# Editing an antibody against an ArsR family transcriptional regulator

Target, an ArsR family regulator from Pseudomonadota: MTYSESVAADRRLLILRALRESHEYTAAARLLRVFLGSFGRPVSADLVESELAWLAEQGLVTIRAGGETIATLTPRGADAANGLTRVPGVRRPEPGE

Starting Fv (H: heavy, L: light, each numbered sequentially): VH: QVQLQESGPGLVKPSETLSLTCTVSGFISYLDDFHWVRQAPGKGLEWLGVILLTGRTNYNTPFTSRLTISVDTSKNQFSLKLSSVTAADTAVYYCARERLLAIDHWGQGTLVTVSS VL: EIVLTQSPDFQSVTPKEKVTITCRASQSDDLIVHWYQQKPDQSPKLLIKHTSTLQSGIPSRFSGSGSGTDFTLTINSLEAEDAATYYCQQVTEYPNTFGQGTKLEIK

Co-folded model of the target and the binder:
Amino acid sequence: MTYSESVAADRRLLILRALRESHEYTAAARLLRVFLGSFGRPVSADLVESELAWLAEQGLVTIRAGGETIATLTPRGADAANGLTRVPGVRRPEPGE
Amino acid sequence: QVQLQESGPGLVKPSETLSLTCTVSGFISYLDDFHWVRQAPGKGLEWLGVILLTGRTNYNTPFTSRLTISVDTSKNQFSLKLSSVTAADTAVYYCARERLLAIDHWGQGTLVTVSS
Amino acid sequence: EIVLTQSPDFQSVTPKEKVTITCRASQSDDLIVHWYQQKPDQSPKLLIKHTSTLQSGIPSRFSGSGSGTDFTLTINSLEAEDAATYYCQQVTEYPNTFGQGTKLEIK
Repeated sequence: MTYSESVAADRRLLILRALRESHEYTAAARLLRVFLGSFGRPVSADLVESELAWLAEQGLVTIRAGGETIATLTPRGADAANGLTRVPGVRRPEPGE
Repeated sequence: QVQLQESGPGLVKPSETLSLTCTVSGFISYLDDFHWVRQAPGKGLEWLGVILLTGRTNYNTPFTSRLTISVDTSKNQFSLKLSSVTAADTAVYYCARERLLAIDHWGQGTLVTVSS
Repeated sequence: EIVLTQSPDFQSVTPKEKVTITCRASQSDDLIVHWYQQKPDQSPKLLIKHTSTLQSGIPSRFSGSGSGTDFTLTINSLEAEDAATYYCQQVTEYPNTFGQGTKLEIK
């Protein structure tokens, strides 16, 4: 796994876990971007949109397009966030995380 | 379920260093950040800074030269040191837990008085 | 640094009335704002997170709204227990900042 792939895998897990903690498992892409930046992972708006699209292709989130992209965690996405399923491209949480 | 408790001396002399500890019990997630916020008597809330479990910090601008926030993850403790205090630093000091950008749990606060 | 200015600083209010508190930011139109309630000698308590999401356990008479630089907290039918000081907070940028506070008293 390259460094770039490892960084992306970690960022994707962080997005899934943020959604898990969100009201109705739902958050706007803008909120997720601010959250990632606060955790030392500043990223462009375009990158967050790209990550959400990728997560949606994997069945881990659903997205609702409009003026602002809204992501909702799926049951499979929650399993990945909890380490109950393995998804290539998403970091698995360590025990105790 | 998370609980926060501030501790430290309630009286500090001018020019000395104010030192406080926040002890966190209950469930802690790697998504949690910990803040220090103070409130001078009869005044509003003033954000001092934040620390992540990684040790990364961000400080409010007026305090960047005097404030140090640190973490001891083995003890679930966060510390605040504010050097060169004056009477203007007299306040109730709170530690608080942030999750998803919102501070949803606060300690009870501890009054620190700066007086000669 | 983003300065938050609340209005009014103080308001004396009759029970059952609707109360609106405003929070205006000095810059940026992409803010995320939270609202806190603080009663005398108590720690602050989160009411509204992420501009408009009601925190668990908070009565539904409280609501938040806003975008850009203008945000509001609304108490739709004031109760005596709502006498407190209210603060907005922006968390989009460091340093995080609080408004100066709005004190509500019951007539």

None of these binders was made or assayed; all structures and outcomes are predictions.

## Aspartate in place of H:Leu101

Is the binder predicted to attach better after this edit? No, far less well, so the starting design remains the incumbent. In CDR-H3, leucine rests against target Val34 and Phe35. Aspartate leaves the binder without a reliable pose, probably because burying a charge against these nonpolar side chains is costly.

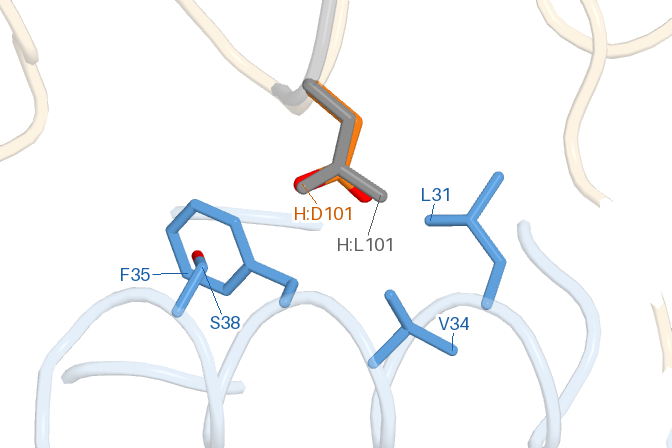
Aspartate (orange) in place of H:Leu101 (gray), overlaid on the earlier pose, with target Leu31, Val34, Phe35 and Ser38 (blue). Here and below, any dashes link polar atoms that lie close in one sampled model; the description keeps to bonds found in a majority of the models.

## Isoleucine in place of H:Leu100

Would this design be a stronger or weaker candidate for binding? Stronger, by prediction, and it becomes the incumbent. This CDR-H3 residue keeps target Ala18, Glu21 and Phe35 but releases Ser22, while neighboring H:Leu101 gains target Leu31. Branching nearer the backbone may help the loop settle.

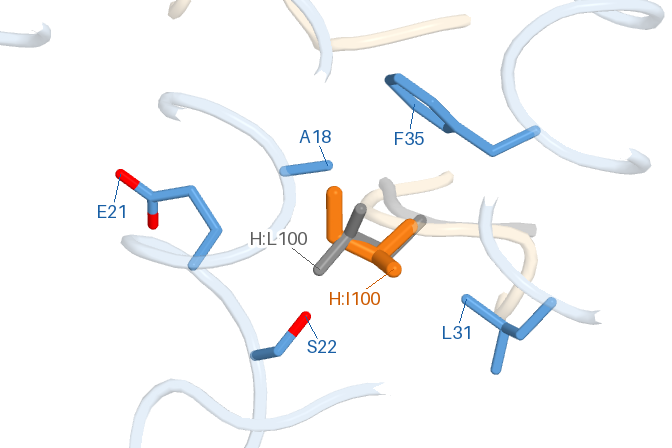
Isoleucine in place of H:Leu100, with target Ala18, Glu21, Ser22, Leu31 and Phe35.

## Valine in place of both H:Leu31 and H:Ile100

Is this pair expected to be affinity-enhancing, affinity-reducing or neutral? Neutral, and the incumbent stays. In CDR-H1, H:Val31 keeps target Arg17 and trades Glu21 for Phe35. H:Val100 loses target Phe35, and L:Tyr94 picks up target Ser38. The gains and losses may cancel.

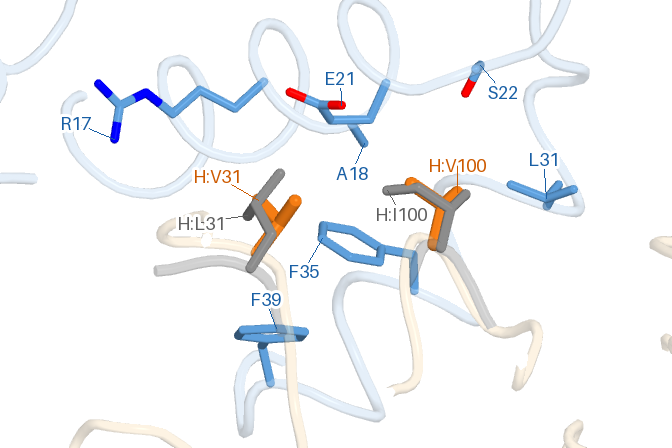
Valines in place of H:Leu31 and H:Ile100, with target Arg17, Ala18, Glu21 and Phe35.

## Tryptophan in place of H:Leu52, leucine in place of L:His50

Do these edits improve predicted binding? No, they bring a large regression and are dropped. The CDR-H2 tryptophan keeps target Phe39 and hydrogen-bonds to the backbone of Ser38, and the CDR-L2 leucine still meets target Leu31. However, H:Asp33 loses target Phe39 and L:Thr53 loses target His23. Added bulk or lost polarity could be responsible.

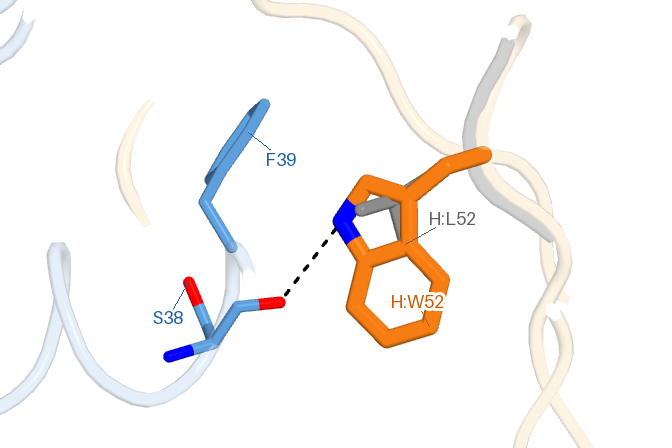
Tryptophan in place of H:Leu52, with target Ser38 and Phe39.

## Serine in place of L:Asp30, isoleucine in place of L:Leu31

Are these CDR-L1 edits predicted to strengthen or weaken binding? To weaken it greatly, so neither is kept. The aspartate lies against target Arg30 and makes a backbone hydrogen bond to it, whereas the leucine only grazes it. The edited binder cannot be placed confidently. Removing negative charge beside arginine is a plausible cause.

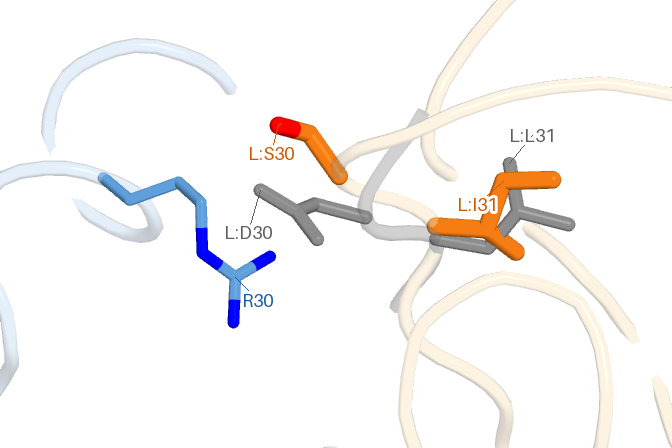
Serine and isoleucine in place of L:Asp30 and L:Leu31, overlaid on the earlier pose, with target Arg30.

## Glutamine in place of H:Asp33, tyrosine in place of L:Asn96

Does the modelled binder attach better with this pair? Yes, far better, and both edits join H:Ile100 in the incumbent. In CDR-H1, glutamine keeps the contact with target Phe39 and adds hydrogen bonds to the side chain and backbone of Ser38. Its longer, neutral side chain can donate hydrogen bonds, as aspartate cannot. In CDR-L3, tyrosine brushes target Ser38, where asparagine had no lasting contact. Either edit could contribute.

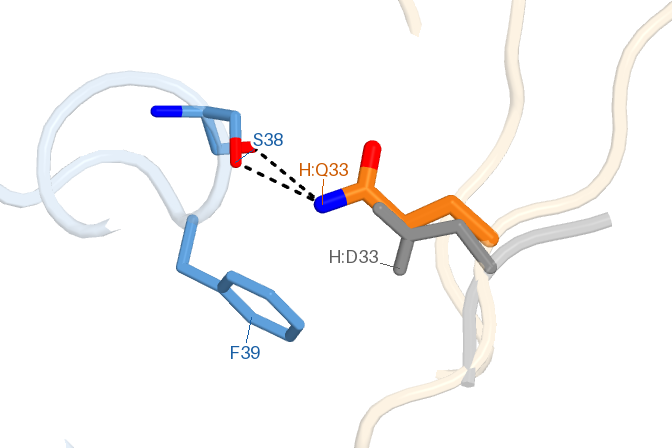
Glutamine in place of H:Asp33, with target Ser38 and Phe39.

## Tryptophan in place of H:Tyr30

Does this edit raise computed affinity, lower it or leave it alone? It leaves it about the same and is not adopted. The larger CDR-H1 ring reaches beyond target Leu14 to Arg17 and Glu97, but H:Leu31 loses target Phe35, perhaps offsetting the gain.

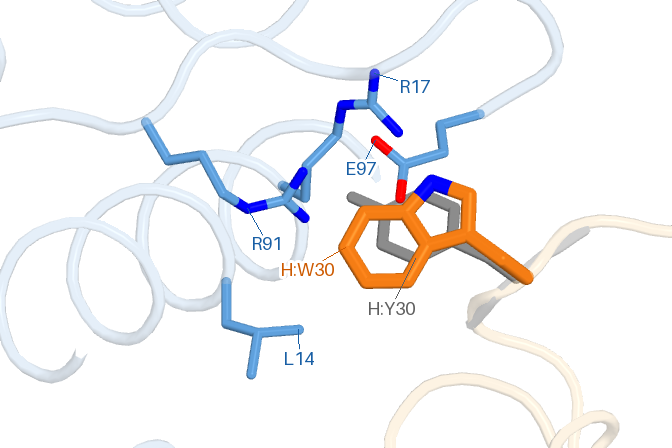
Tryptophan in place of H:Tyr30, with target Leu14, Arg17, Arg91 and Glu97.

## Glycine in place of H:Glu98

Is this design an improvement? No, predicted binding is neither better nor worse, and the incumbent stands. The CDR-H3 glutamate only skims target Ser38, and glycine makes no stable contact. H:Leu31 loses target Phe35 and H:Gln33 its bond to the target's Ser38 backbone, apparently at little cost.

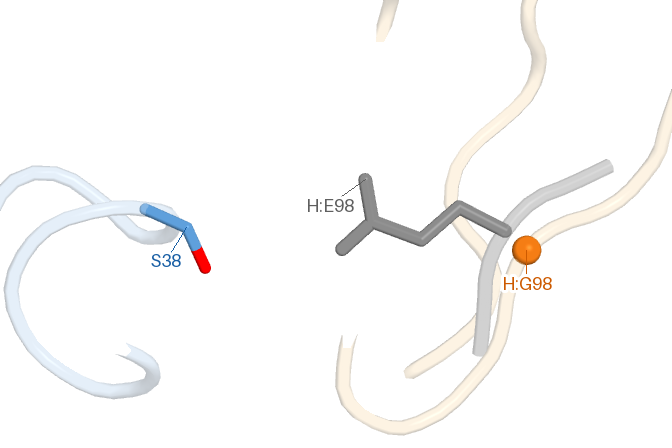
Glycine in place of H:Glu98, with target Ser38.

## Asparagine in place of H:Leu52, phenylalanine in place of H:Leu101

Should we expect stronger or weaker binding from this pair? Much weaker, by prediction, so both leucines stay. H:Leu52 covers target Phe39, and H:Leu101 fits against target Leu31, Val34 and Phe35. No dependable pose emerges after the edits. Asparagine may be too polar, phenylalanine too bulky, or both.

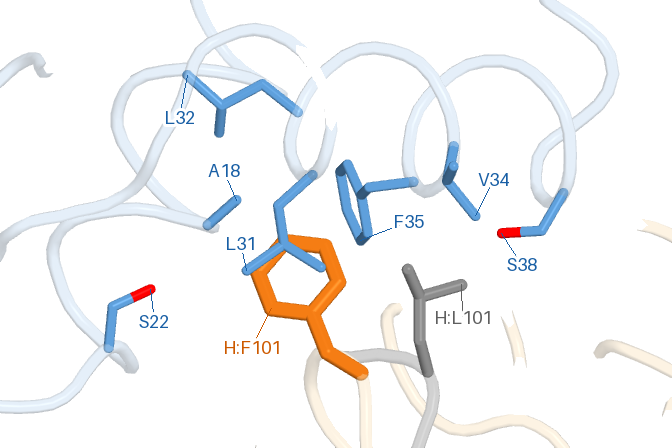
Phenylalanine in place of H:Leu101, with target Leu31, Val34 and Phe35 among its neighbors.

## Leucine in place of H:Ile100

Would restoring leucine make a stronger or weaker candidate? Neither; it is predicted to be equivalent, and isoleucine stays. Leucine regains target Ser22 while keeping Ala18, Glu21 and Phe35. The contacts do not explain why isoleucine's earlier advantage is absent in this background.

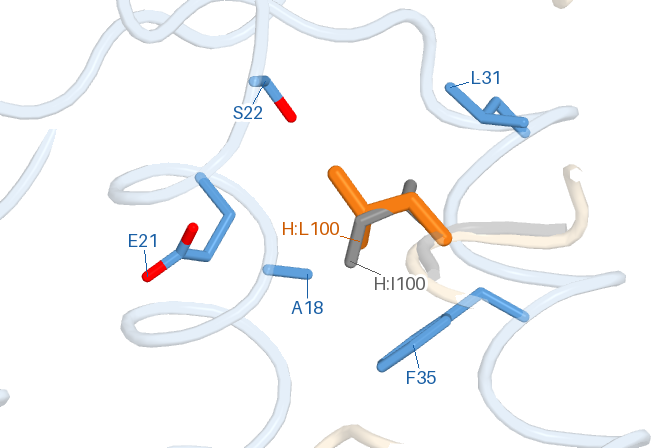
Leucine in place of H:Ile100, with target Ala18, Glu21, Ser22 and Phe35.

## Valine in place of L:Tyr96

Is the binder expected to attach better with valine here? No, about as before, so tyrosine remains. Only a faint touch on target Ser38 disappears. This suggests that H:Gln33 drives the earlier joint gain, although a benefit from removing L:Asn96 remains possible.

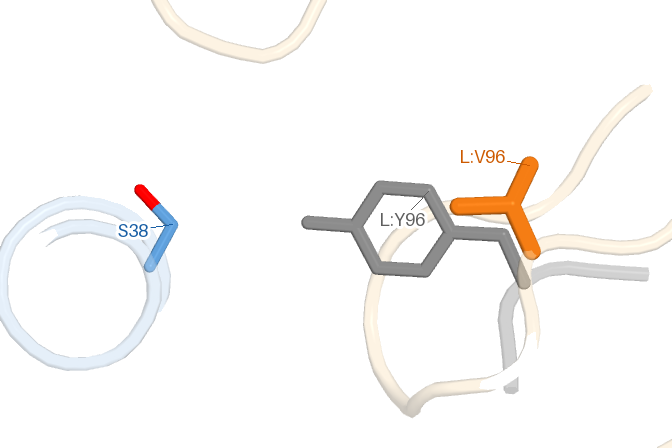
Valine in place of L:Tyr96, with target Ser38.

## Glutamate in place of H:Gln33, leucine in place of L:His50

Would this pair give a stronger or weaker binder? Far weaker, the prediction says, and it is discarded. Glutamate keeps target Phe39 but, lacking an amide donor, loses the hydrogen bonds to Ser38. H:Leu31 also loses target Phe35, while L:Tyr94 gains a bond to the target's Ser38 backbone. L:Leu50 still touches target Leu31, yet both designs carrying it fare badly, so glutamate cannot take sole blame.

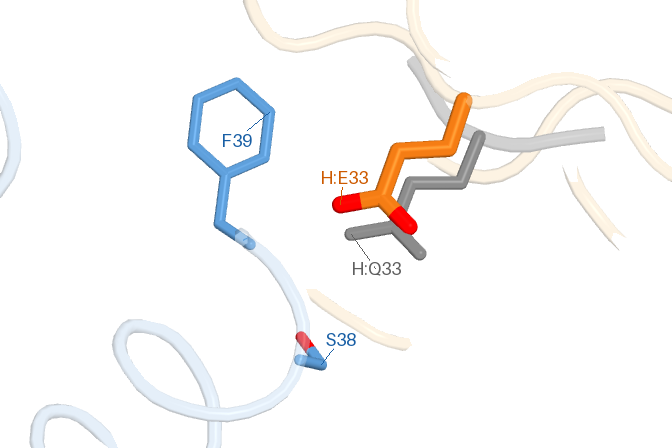
Glutamate in place of H:Gln33, with target Ser38 and Phe39.

## Leucine in place of L:Asp29

Is this edit enhancing, reducing or neutral for predicted affinity? Neutral, and it is not carried forward. Neither side chain steadily engages the target from this CDR-L1 position, which probably explains why its charge matters little.

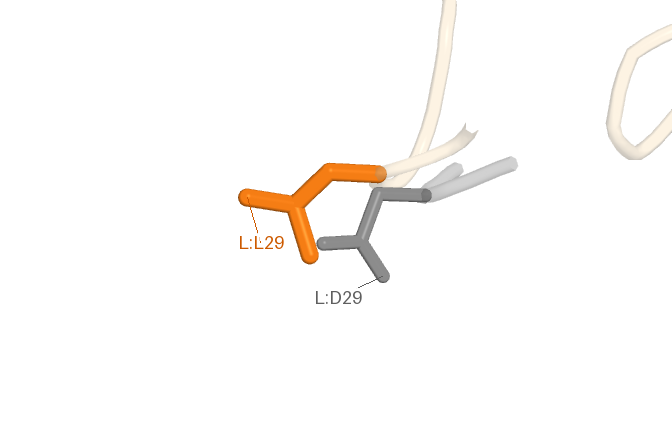
Leucine in place of L:Asp29, with no target residue near enough to draw.

## Valine in place of L:Leu31

Does this edit improve modelled binding? No, it makes little difference, and the incumbent holds. Both residues merely graze target Arg30, although H:Leu31 loses target Phe35. Tolerance of valine, branched like isoleucine, hints that L:Ser30 causes the earlier CDR-L1 setback.

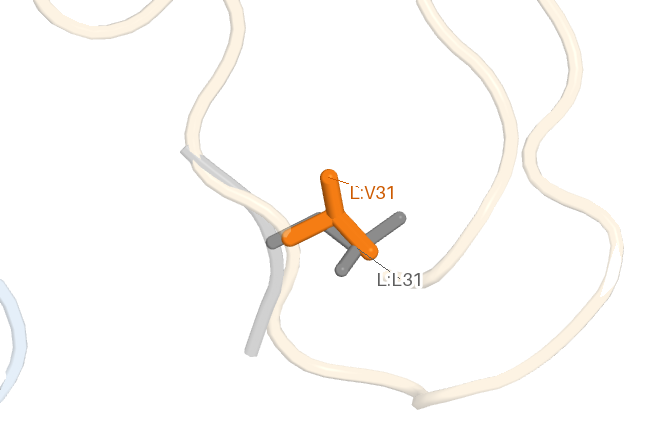
Valine in place of L:Leu31, with no target residue near enough to draw.

## Asparagine in place of H:Leu52, leucine in place of H:Ile100

Is this pair predicted to strengthen or weaken binding? To weaken it, so it is set aside. H:Leu100 regains target Ser22 and is neutral alone, which implicates asparagine. H:Asn52 lets go of target Phe39, and H:Gln33 loses its hydrogen bonds to target Ser38, although L:Tyr94 bonds to that serine's backbone. Nonpolar packing here may hold the glutamine's partner in position. The steeper fall when asparagine accompanies H:Phe101 suggests that the ring adds its own penalty.

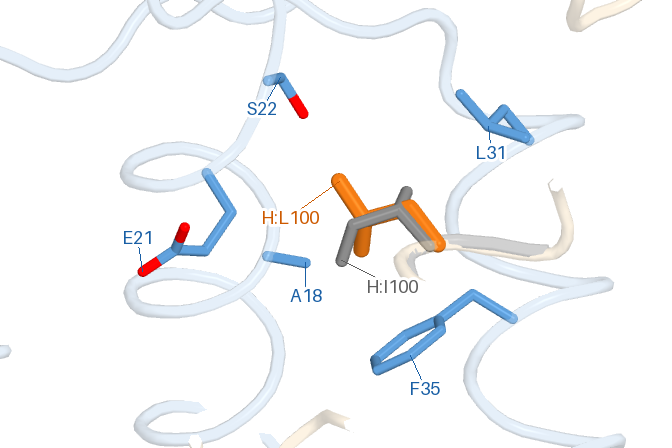
Leucine in place of H:Ile100, with target Ala18, Glu21, Ser22 and Phe35.

## What this target wants

The best design carries isoleucine in place of H:Leu100, glutamine in place of H:Asp33 and tyrosine in place of L:Asn96. It is predicted to bind far better than the start, with a confidently modelled interface.

Its sequence: VH: QVQLQESGPGLVKPSETLSLTCTVSGFISYLDQFHWVRQAPGKGLEWLGVILLTGRTNYNTPFTSRLTISVDTSKNQFSLKLSSVTAADTAVYYCARERILAIDHWGQGTLVTVSS VL: EIVLTQSPDFQSVTPKEKVTITCRASQSDDLIVHWYQQKPDQSPKLLIKHTSTLQSGIPSRFSGSGSGTDFTLTINSLEAEDAATYYCQQVTEYPYTFGQGTKLEIK

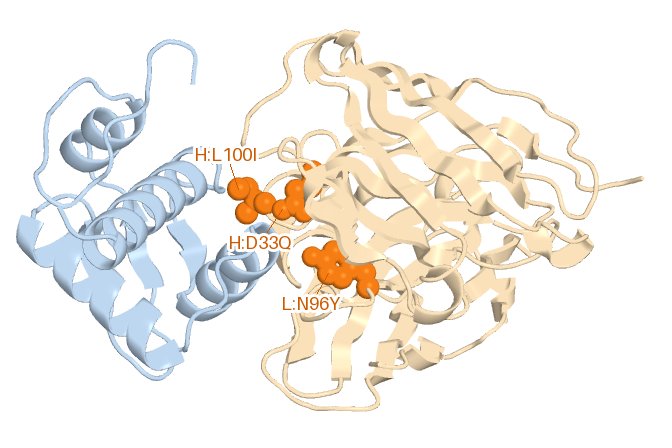
The final complex, with the target pale blue, the binder pale orange and the edited side chains as orange spheres.

The predictions favor a core of medium-sized aliphatic side chains: H:Leu101 against target Leu31, Val34 and Phe35, H:Ile100 or H:Leu100 against target Ala18, Glu21 and Phe35, and H:Leu52 against target Phe39. Around it, they favor a neutral hydrogen-bond donor, H:Gln33, at target Ser38 and, less certainly, the acidic L:Asp30 by target Arg30 and L:His50 by target Leu31. The salt bridge from H:Arg99 to target Glu21 is present in the starting and final designs, but no edit probes it.

They argue against charge, and probably aromatic bulk, at H:Leu101, and against a small polar residue at H:Leu52. Designs carrying H:Trp52, H:Glu33 or L:Leu50 also fare badly, though these edits appear only in pairs. The peripheral L:Asp29, L:Leu31, L:Tyr96, H:Tyr30 and H:Glu98 tolerate the single edits tried, with no predicted gain.